Reshaping a minibinder against Pseudoalteromonas HslJ

The binder covers a patch of beta strands and neighbouring loops on the heat shock protein HslJ from Pseudoalteromonas. The patch has an exposed phenylalanine in the middle, flanked by polar and charged side chains, and the 63-residue minibinder lays a four-stranded sheet against it.

Target sequence: MALSGCISTGKVDTEALKYSAWQLQSINGQNITQLQSDAGLGEKPIDIRFIDALQVNGFAGCNRFFGEGEIVEGQLKVKNLGMTRKYCGEEIAQVESQLINQLQIGVLLEVNANKLTLKGKPQFSFIKQ

Starting binder: MTLKEIAKKSNIKEYGKDEDPDYTTTEIIFIYEENGKKYRYYVFRYVYPNGDIEYDLVFKKEL

Modelled complex:
Amino acid sequence: MALSGCISTGKVDTEALKYSAWQLQSINGQNITQLQSDAGLGEKPIDIRFIDALQVNGFAGCNRFFGEGEIVEGQLKVKNLGMTRKYCGEEIAQVESQLINQLQIGVLLEVNANKLTLKGKPQFSFIKQ
Amino acid sequence: MTLKEIAKKSNIKEYGKDEDPDYTTTEIIFIYEENGKKYRYYVFRYVYPNGDIEYDLVFKKEL
Repeated sequence: MALSGCISTGKVDTEALKYSAWQLQSINGQNITQLQSDAGLGEKPIDIRFIDALQVNGFAGCNRFFGEGEIVEGQLKVKNLGMTRKYCGEEIAQVESQLINQLQIGVLLEVNANKLTLKGKPQFSFIKQ
Repeated sequence: MTLKEIAKKSNIKEYGKDEDPDYTTTEIIFIYEENGKKYRYYVFRYVYPNGDIEYDLVFKKEL
């Protein structure tokens, strides 16, 4: 039996994202263990969590954030994004700023059962928790 | 009424927490009815080492 998949829409399955949690695995292919060692990222895992209606929360490296996610044409955008205002050093601040900027502007989202990728520059890849 | 007073009267739900030596941040969401209208509040709650509690409104949305 031939399955006519979701070929023409490219839509992200928003129902599959509800109540899911995703922990950062790599940035531009460099895994998190190396990033912690080489780039000065802290030990607290960077993550993105979705709740119902795509409200989004997580840890961006130094600060917690949350807001209202929406997905339009395969891009994830977090509206009304709020953050705490700690400073954890320049290296962490740069990673955090890159992630948050992508979420605020809108970034192409690729997701399957075990992996979530924000296909921006840099590219952030997460694994399901 | 202040955000603190509203939060205390509400059935809050906690979604994320960050413990730091400077303060603990909790992400909370609750629904509060005011003047016949329901609003969903998105709030950071800060707890400081001296026990002080501060609430910071991120966003509220009429339902």

Every structure and binding effect here comes from computation, with nothing measured. Each round mutates the reference, meaning the best binder so far, and is compared with it.

Round 1 tries I28V in the binder's second strand, where isoleucine only grazes target F66. Predicted binding is essentially unchanged, and the reference stays. Valine grazes F66 too, so the missing methyl group probably matters little.

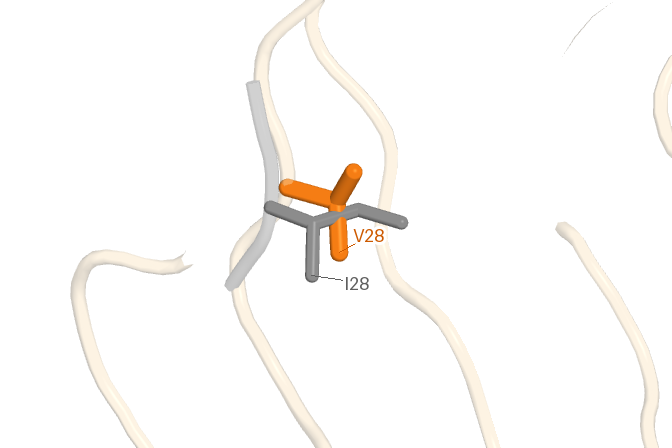
I28V, with no target residue near enough to draw; close-ups show the old side chain in gray, the new in orange and target residues in blue. Throughout, dashed lines are the polar contacts of just the one model drawn; some don't hold up in repeat predictions, and the text doesn't count them.

Round 2 combines D18Q/I28W/V58F. Binder D18, in the first strand, forms salt bridges with target K44 and K86 and lies against R64. I28 skims target F66, while V58, in the fourth strand, rests on it. The predicted effect is negative, and all three are dropped. No reliable pose emerges, so lost charge and added bulk both remain suspects.

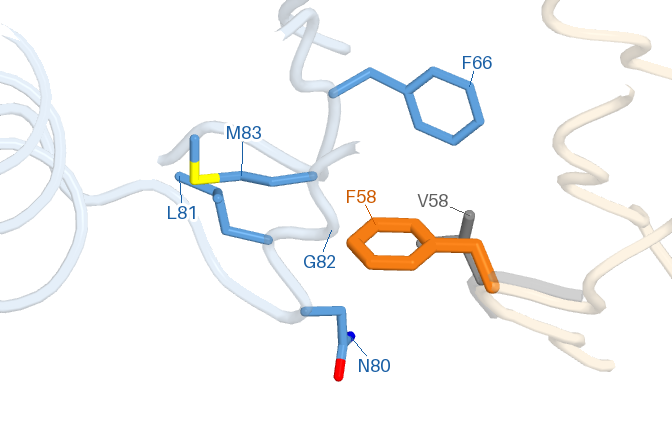
V58F overlaid on the reference pose, near target F66, G82 and M83.

In round 3, V43W changes a third-strand valine that hardly reaches target F66. This variant is less likely to bind, by the model, and is discarded. Its placement is uncertain; perhaps the large indole disturbs the binder's own packing.

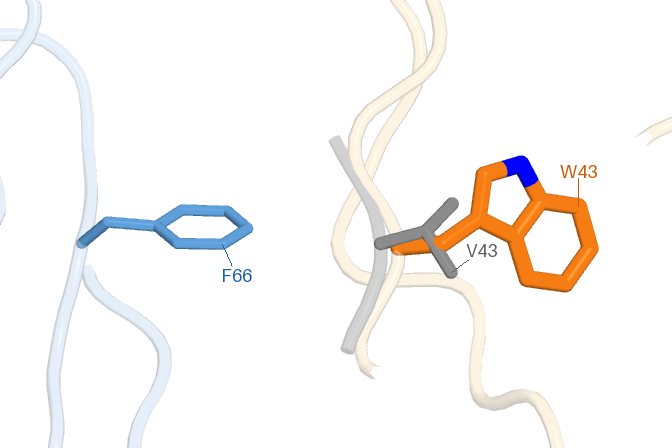
V43W overlaid on the reference pose, with target F66.

Round 4 is Y23W/F44Q. Binder Y23 leans on target K86, and binder F44 covers target F66, G82, M83 and T84. The result is a predicted loss, so neither stays. With no dependable pose, losing the broad phenyl contact is a plausible cause, though Y23W may contribute.

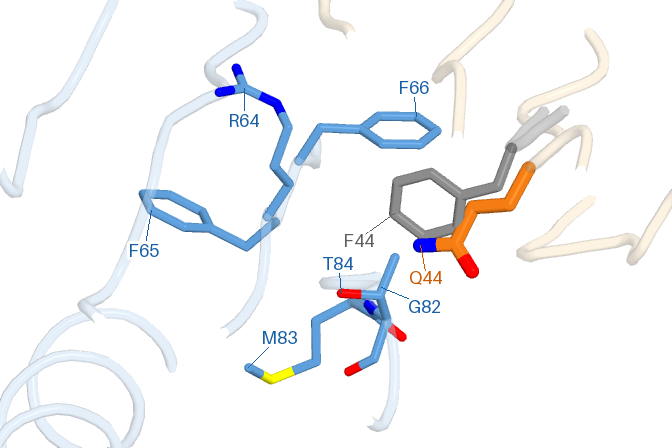
F44Q beside target F66, G82, M83 and T84.

Round 5 brings Y23D/E27S/F59H. Binder Y23 contacts target K86, E27 pairs with target R64 and touches F66, and binder F59 lies on target E68 and N80. The predicted effect is positive, making this the reference. D23 now forms a salt bridge with K86, which binder D18 gives up. S27 hydrogen bonds to R64 while still touching F66, and H59 hydrogen bonds to N80. An acid suits the lysine, but credit cannot be divided among the three.

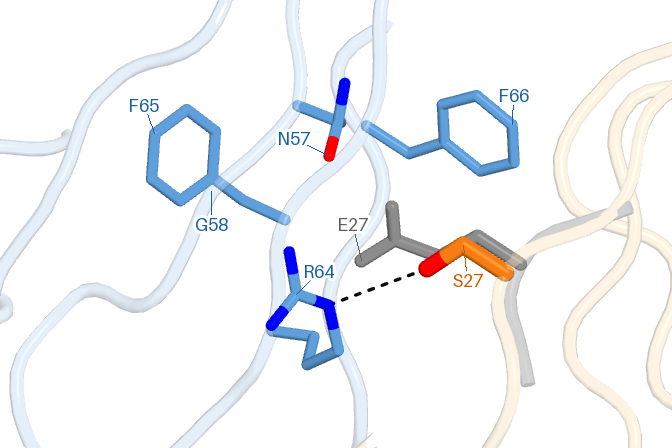
E27S with target N57, R64 and F66.

Round 6 tests Y42Q/H59F. Binder Y42, in the third strand, lies across target Q55, F66 and E68 and hydrogen bonds to E68; H59 bonds to target N80. A large predicted loss rules the pair out. The complex cannot be placed reliably. Since the starting binder accommodates phenylalanine at 59, removing the tyrosine ring is the likelier cause.

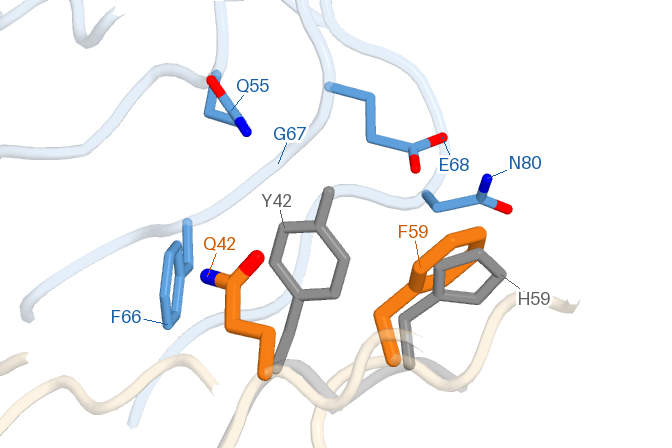
Y42Q/H59F overlaid on the reference pose, near target Q55, F66, E68 and N80.

Round 7 pairs I28V/D56Q. Binder I28 brushes target F66, and D56, in the fourth strand, has a salt bridge to target R85. The model makes this variant more likely to bind, and it becomes the reference. Q56 hydrogen bonds to the backbone of target M83, while binder G16 and S27 gain contacts with target N57. I28V alone was neutral earlier, which points to the longer, uncharged glutamine as the useful change.

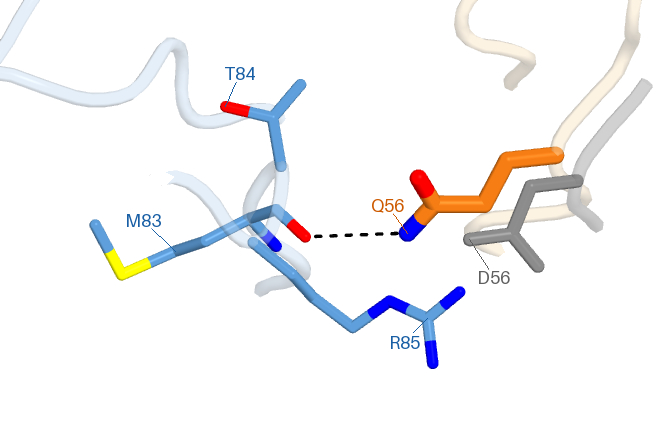
D56Q with target M83, T84 and R85.

Round 8 makes G16E in the first strand, where the glycine backbone hydrogen bonds to target N57. The predicted effect is strongly negative, and glycine stays. No trustworthy pose results. Such a close backbone approach may leave no room for a side chain.

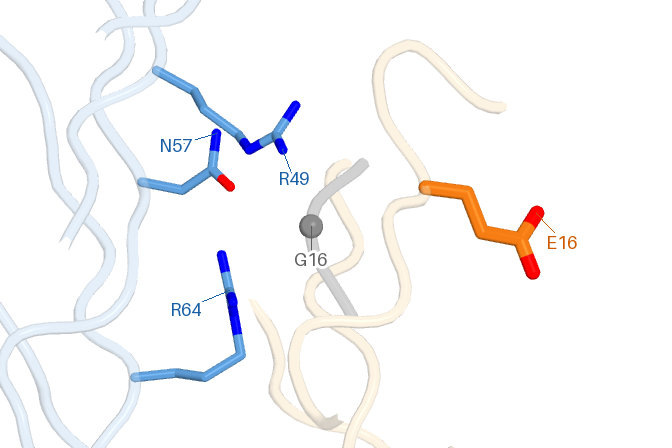
G16E overlaid on the reference pose, near target R49, N57 and R64.

In round 9, R40T/H59L replaces a binder arginine at the fringe of target Q55 and the histidine bonded to target N80. The pair is much less likely to bind, by the model, and is set aside. T40 remains peripheral, while L59 touches target E68 and N80 without the hydrogen bond. Binder D20 also loses its salt bridge to target K86. Leucine may fit less well than a flat ring, but R40T could share the blame.

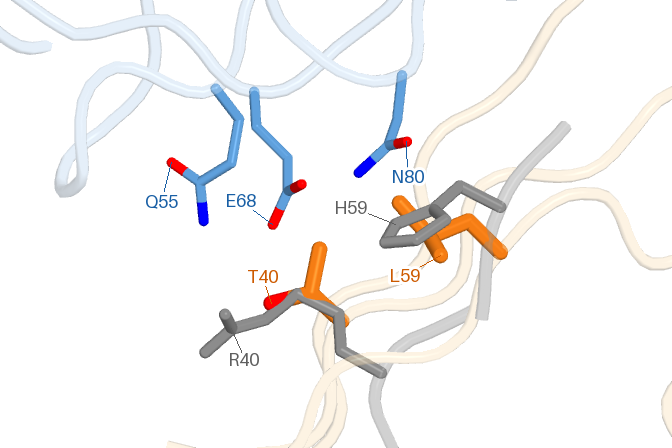
R40T/H59L with target Q55, E68 and N80.

Round 10 tries G16W/V28I/H59Y. Binder G16 and H59 hydrogen bond to target N57 and N80 respectively, and V28 skims target F66. The predicted loss is large, leaving the reference in place. The pose is unresolved, but crowding at 16 would agree with round 8.

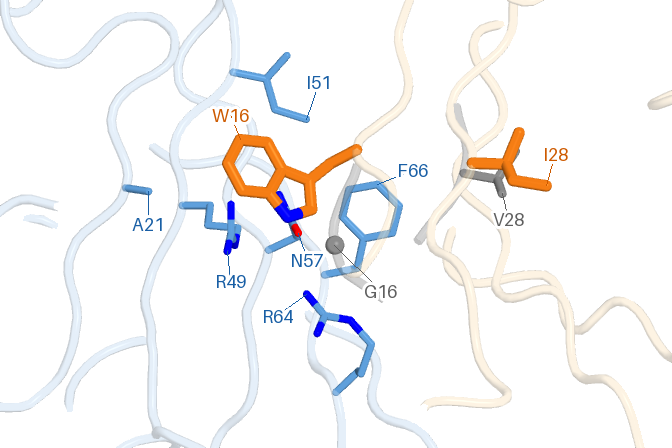
G16W/V28I overlaid on the reference pose, near target I51, N57, R64 and F66.

Round 11 is D20T/V43I. Binder D20 bridges target K44 and K86, whereas V43 has only glancing contact with target F66. The predicted effect is negative, and both are dropped. T20 scarcely reaches K86, and I43 stays marginal. Binder D18 picks up a salt bridge to K44, apparently too little to replace an acid serving both lysines.

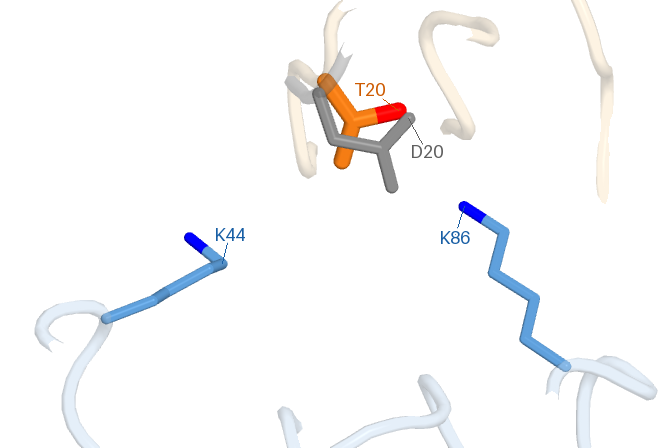
D20T with target K44 and K86.

Round 12 combines D18N/E19Q/Q56R. Binder D18 touches target F59 and pairs with R64, the E19 backbone bonds to target K44, and Q56 bonds to the target M83 backbone. Predicted binding falls sharply, so none is kept. There is no credible pose, but removing two acids and adding arginine probably suits this basic region poorly.

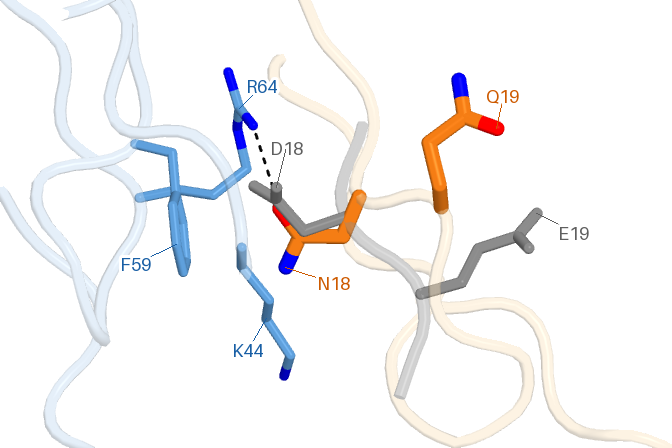
D18N/E19Q with target K44, F59 and R64.

Round 13 tests T25Y/Y42K. Binder T25, in the second strand, rests against target R64, and Y42 spans target Q55, F66 and E68. This gives a large predicted loss and is rejected. Without a settled pose, either added bulk at 25 or the missing ring at 42 could explain it.

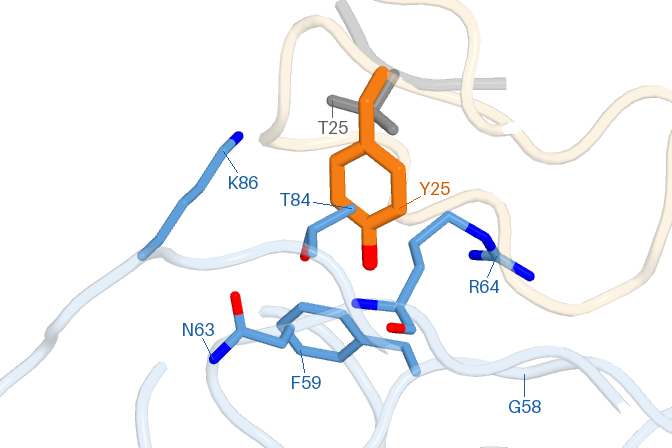
T25Y overlaid on the reference pose, near target F59, R64 and T84.

Round 14 takes Y42K alone, replacing that same ring over target Q55, F66 and E68. The predicted effect is again strongly negative, and tyrosine stays. The placement is unreliable. Lysine could in principle pair with E68, but probably cannot replace the flat packing surface. This mutation suffices to explain round 13, leaving T25Y unjudged.

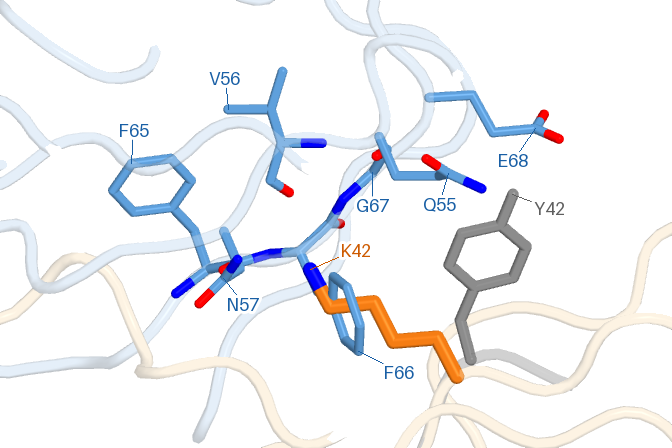
Y42K overlaid on the reference pose, near target Q55, F66 and E68.

Round 15 makes S27N, where the binder's serine touches target N57 and F66 and hydrogen bonds to R64. A predicted gain makes it the reference. Asparagine keeps those contacts, rests against R64 and adds a hydrogen bond to the backbone of target F65. The amide seems to reach a partner that the shorter serine cannot.

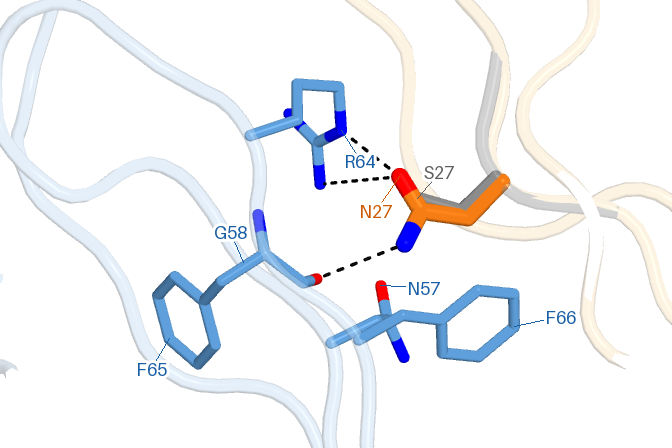
S27N with target N57, R64, F65 and F66.

Round 16 tries V43A/H59F, changing a binder valine that grazes target F66 and the histidine bonded to target N80. The variant is more likely to bind, by the model, and both carry forward. A43 remains marginal, while the restored phenylalanine covers target G67, E68 and N80. Binder Y42 shifts its hydrogen bond from target E68 to Q55, and G16 from target N57 to R64. Broader ring packing may outweigh the lost bond to N80, although V43A could also help.

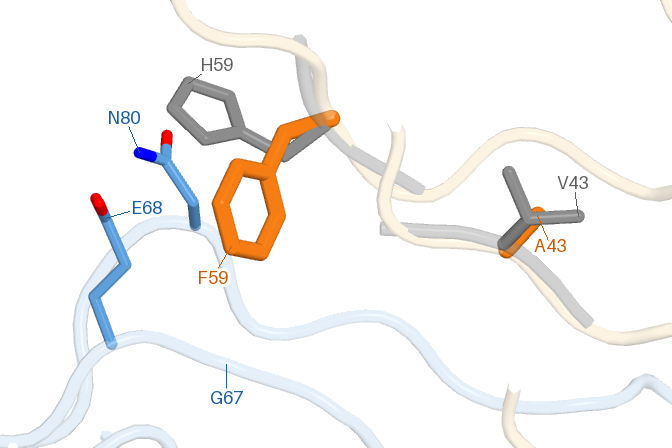
V43A/H59F with target G67, E68 and N80.

Round 17 is K17E/E19Y/F59Y. Binder K17 lightly contacts target R64, the E19 backbone bonds to target K44, and binder F59 covers target G67, E68 and N80. The predicted loss is large, and all are discarded. No convincing pose emerges, so the contacts cannot identify the cause.

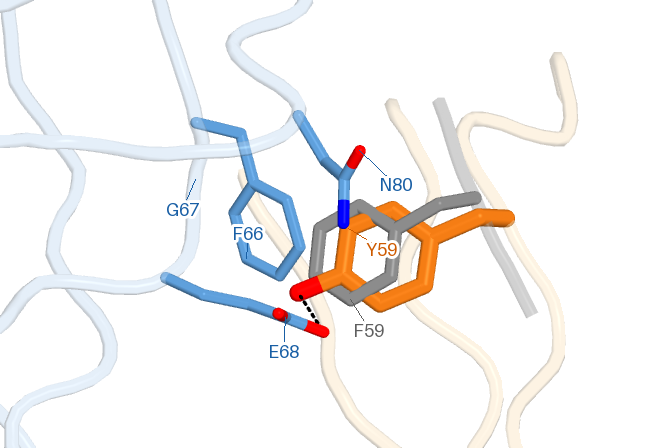
F59Y with target F66, G67, E68 and N80.

In round 18, F44S replaces the binder ring lying over target R64 to F66 and G82 to T84. Binding becomes far less likely, by the model, so phenylalanine stays. The pose is uncertain, but serine presumably leaves this surface uncovered, consistent with the glutamine variant in round 4.

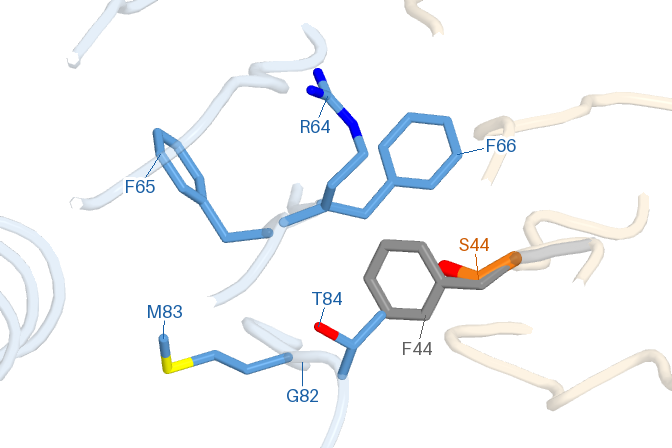
F44S overlaid on the reference pose, near target R64, F66, M83 and T84.

Round 19 pairs E19R/Y42W. Binder E19 bonds through its backbone to target K44, while Y42 touches target F66 and hydrogen bonds to Q55. The predicted effect is strongly negative, and neither is kept. With no firm pose, repulsion from K44 and an oversized ring are both possible explanations.

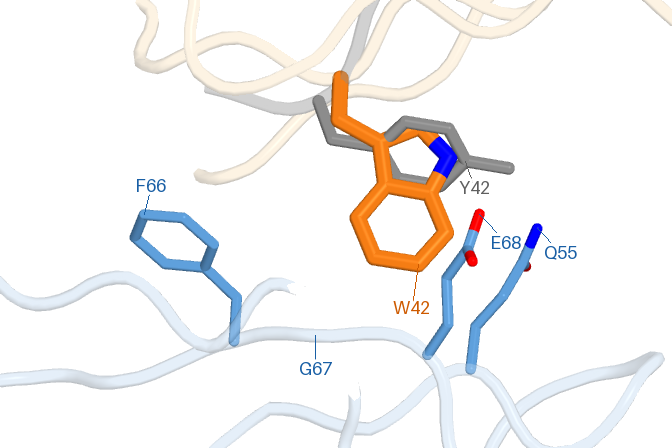
Y42W with target Q55, F66 and E68.

The best design is the round 16 reference, which differs from the start by Y23D/E27N/I28V/V43A/D56Q. It is predicted to be far more likely to bind, with a confidently modelled interface.

Final binder: MTLKEIAKKSNIKEYGKDEDPDDTTTNVIFIYEENGKKYRYYAFRYVYPNGDIEYQLVFKKEL

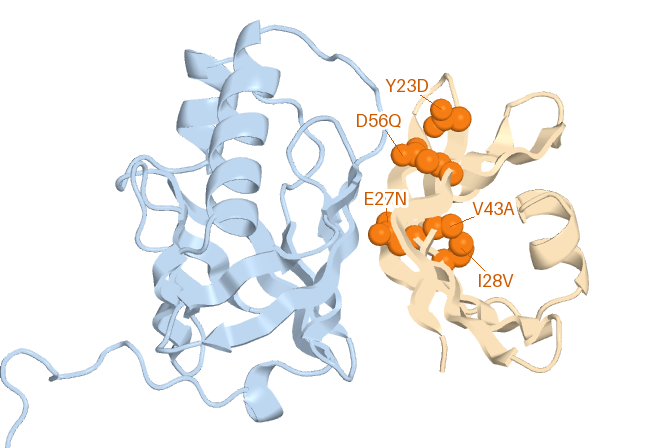
The final complex, with the target pale blue, the binder pale orange and side chains that differ from the start as orange spheres.

For this target, the predictions favor aromatic cover around its F66: tyrosine at binder position 42 and phenylalanine at 44, supported by V58 and, less conclusively, phenylalanine at 59. They favor neutral amides at binder 27 and 56, reaching the backbone of target F65 and M83. Acids at binder 18, 20 and 23 complement target K44 and K86, though that evidence comes from combined mutations. Glycine at binder 16 appears to permit a close backbone approach. The predictions argue against a side chain at 16, tryptophan at 43, replacing the rings at 42 or 44 with nonaromatic polar residues, and stripping negative charge from the binder's first strand.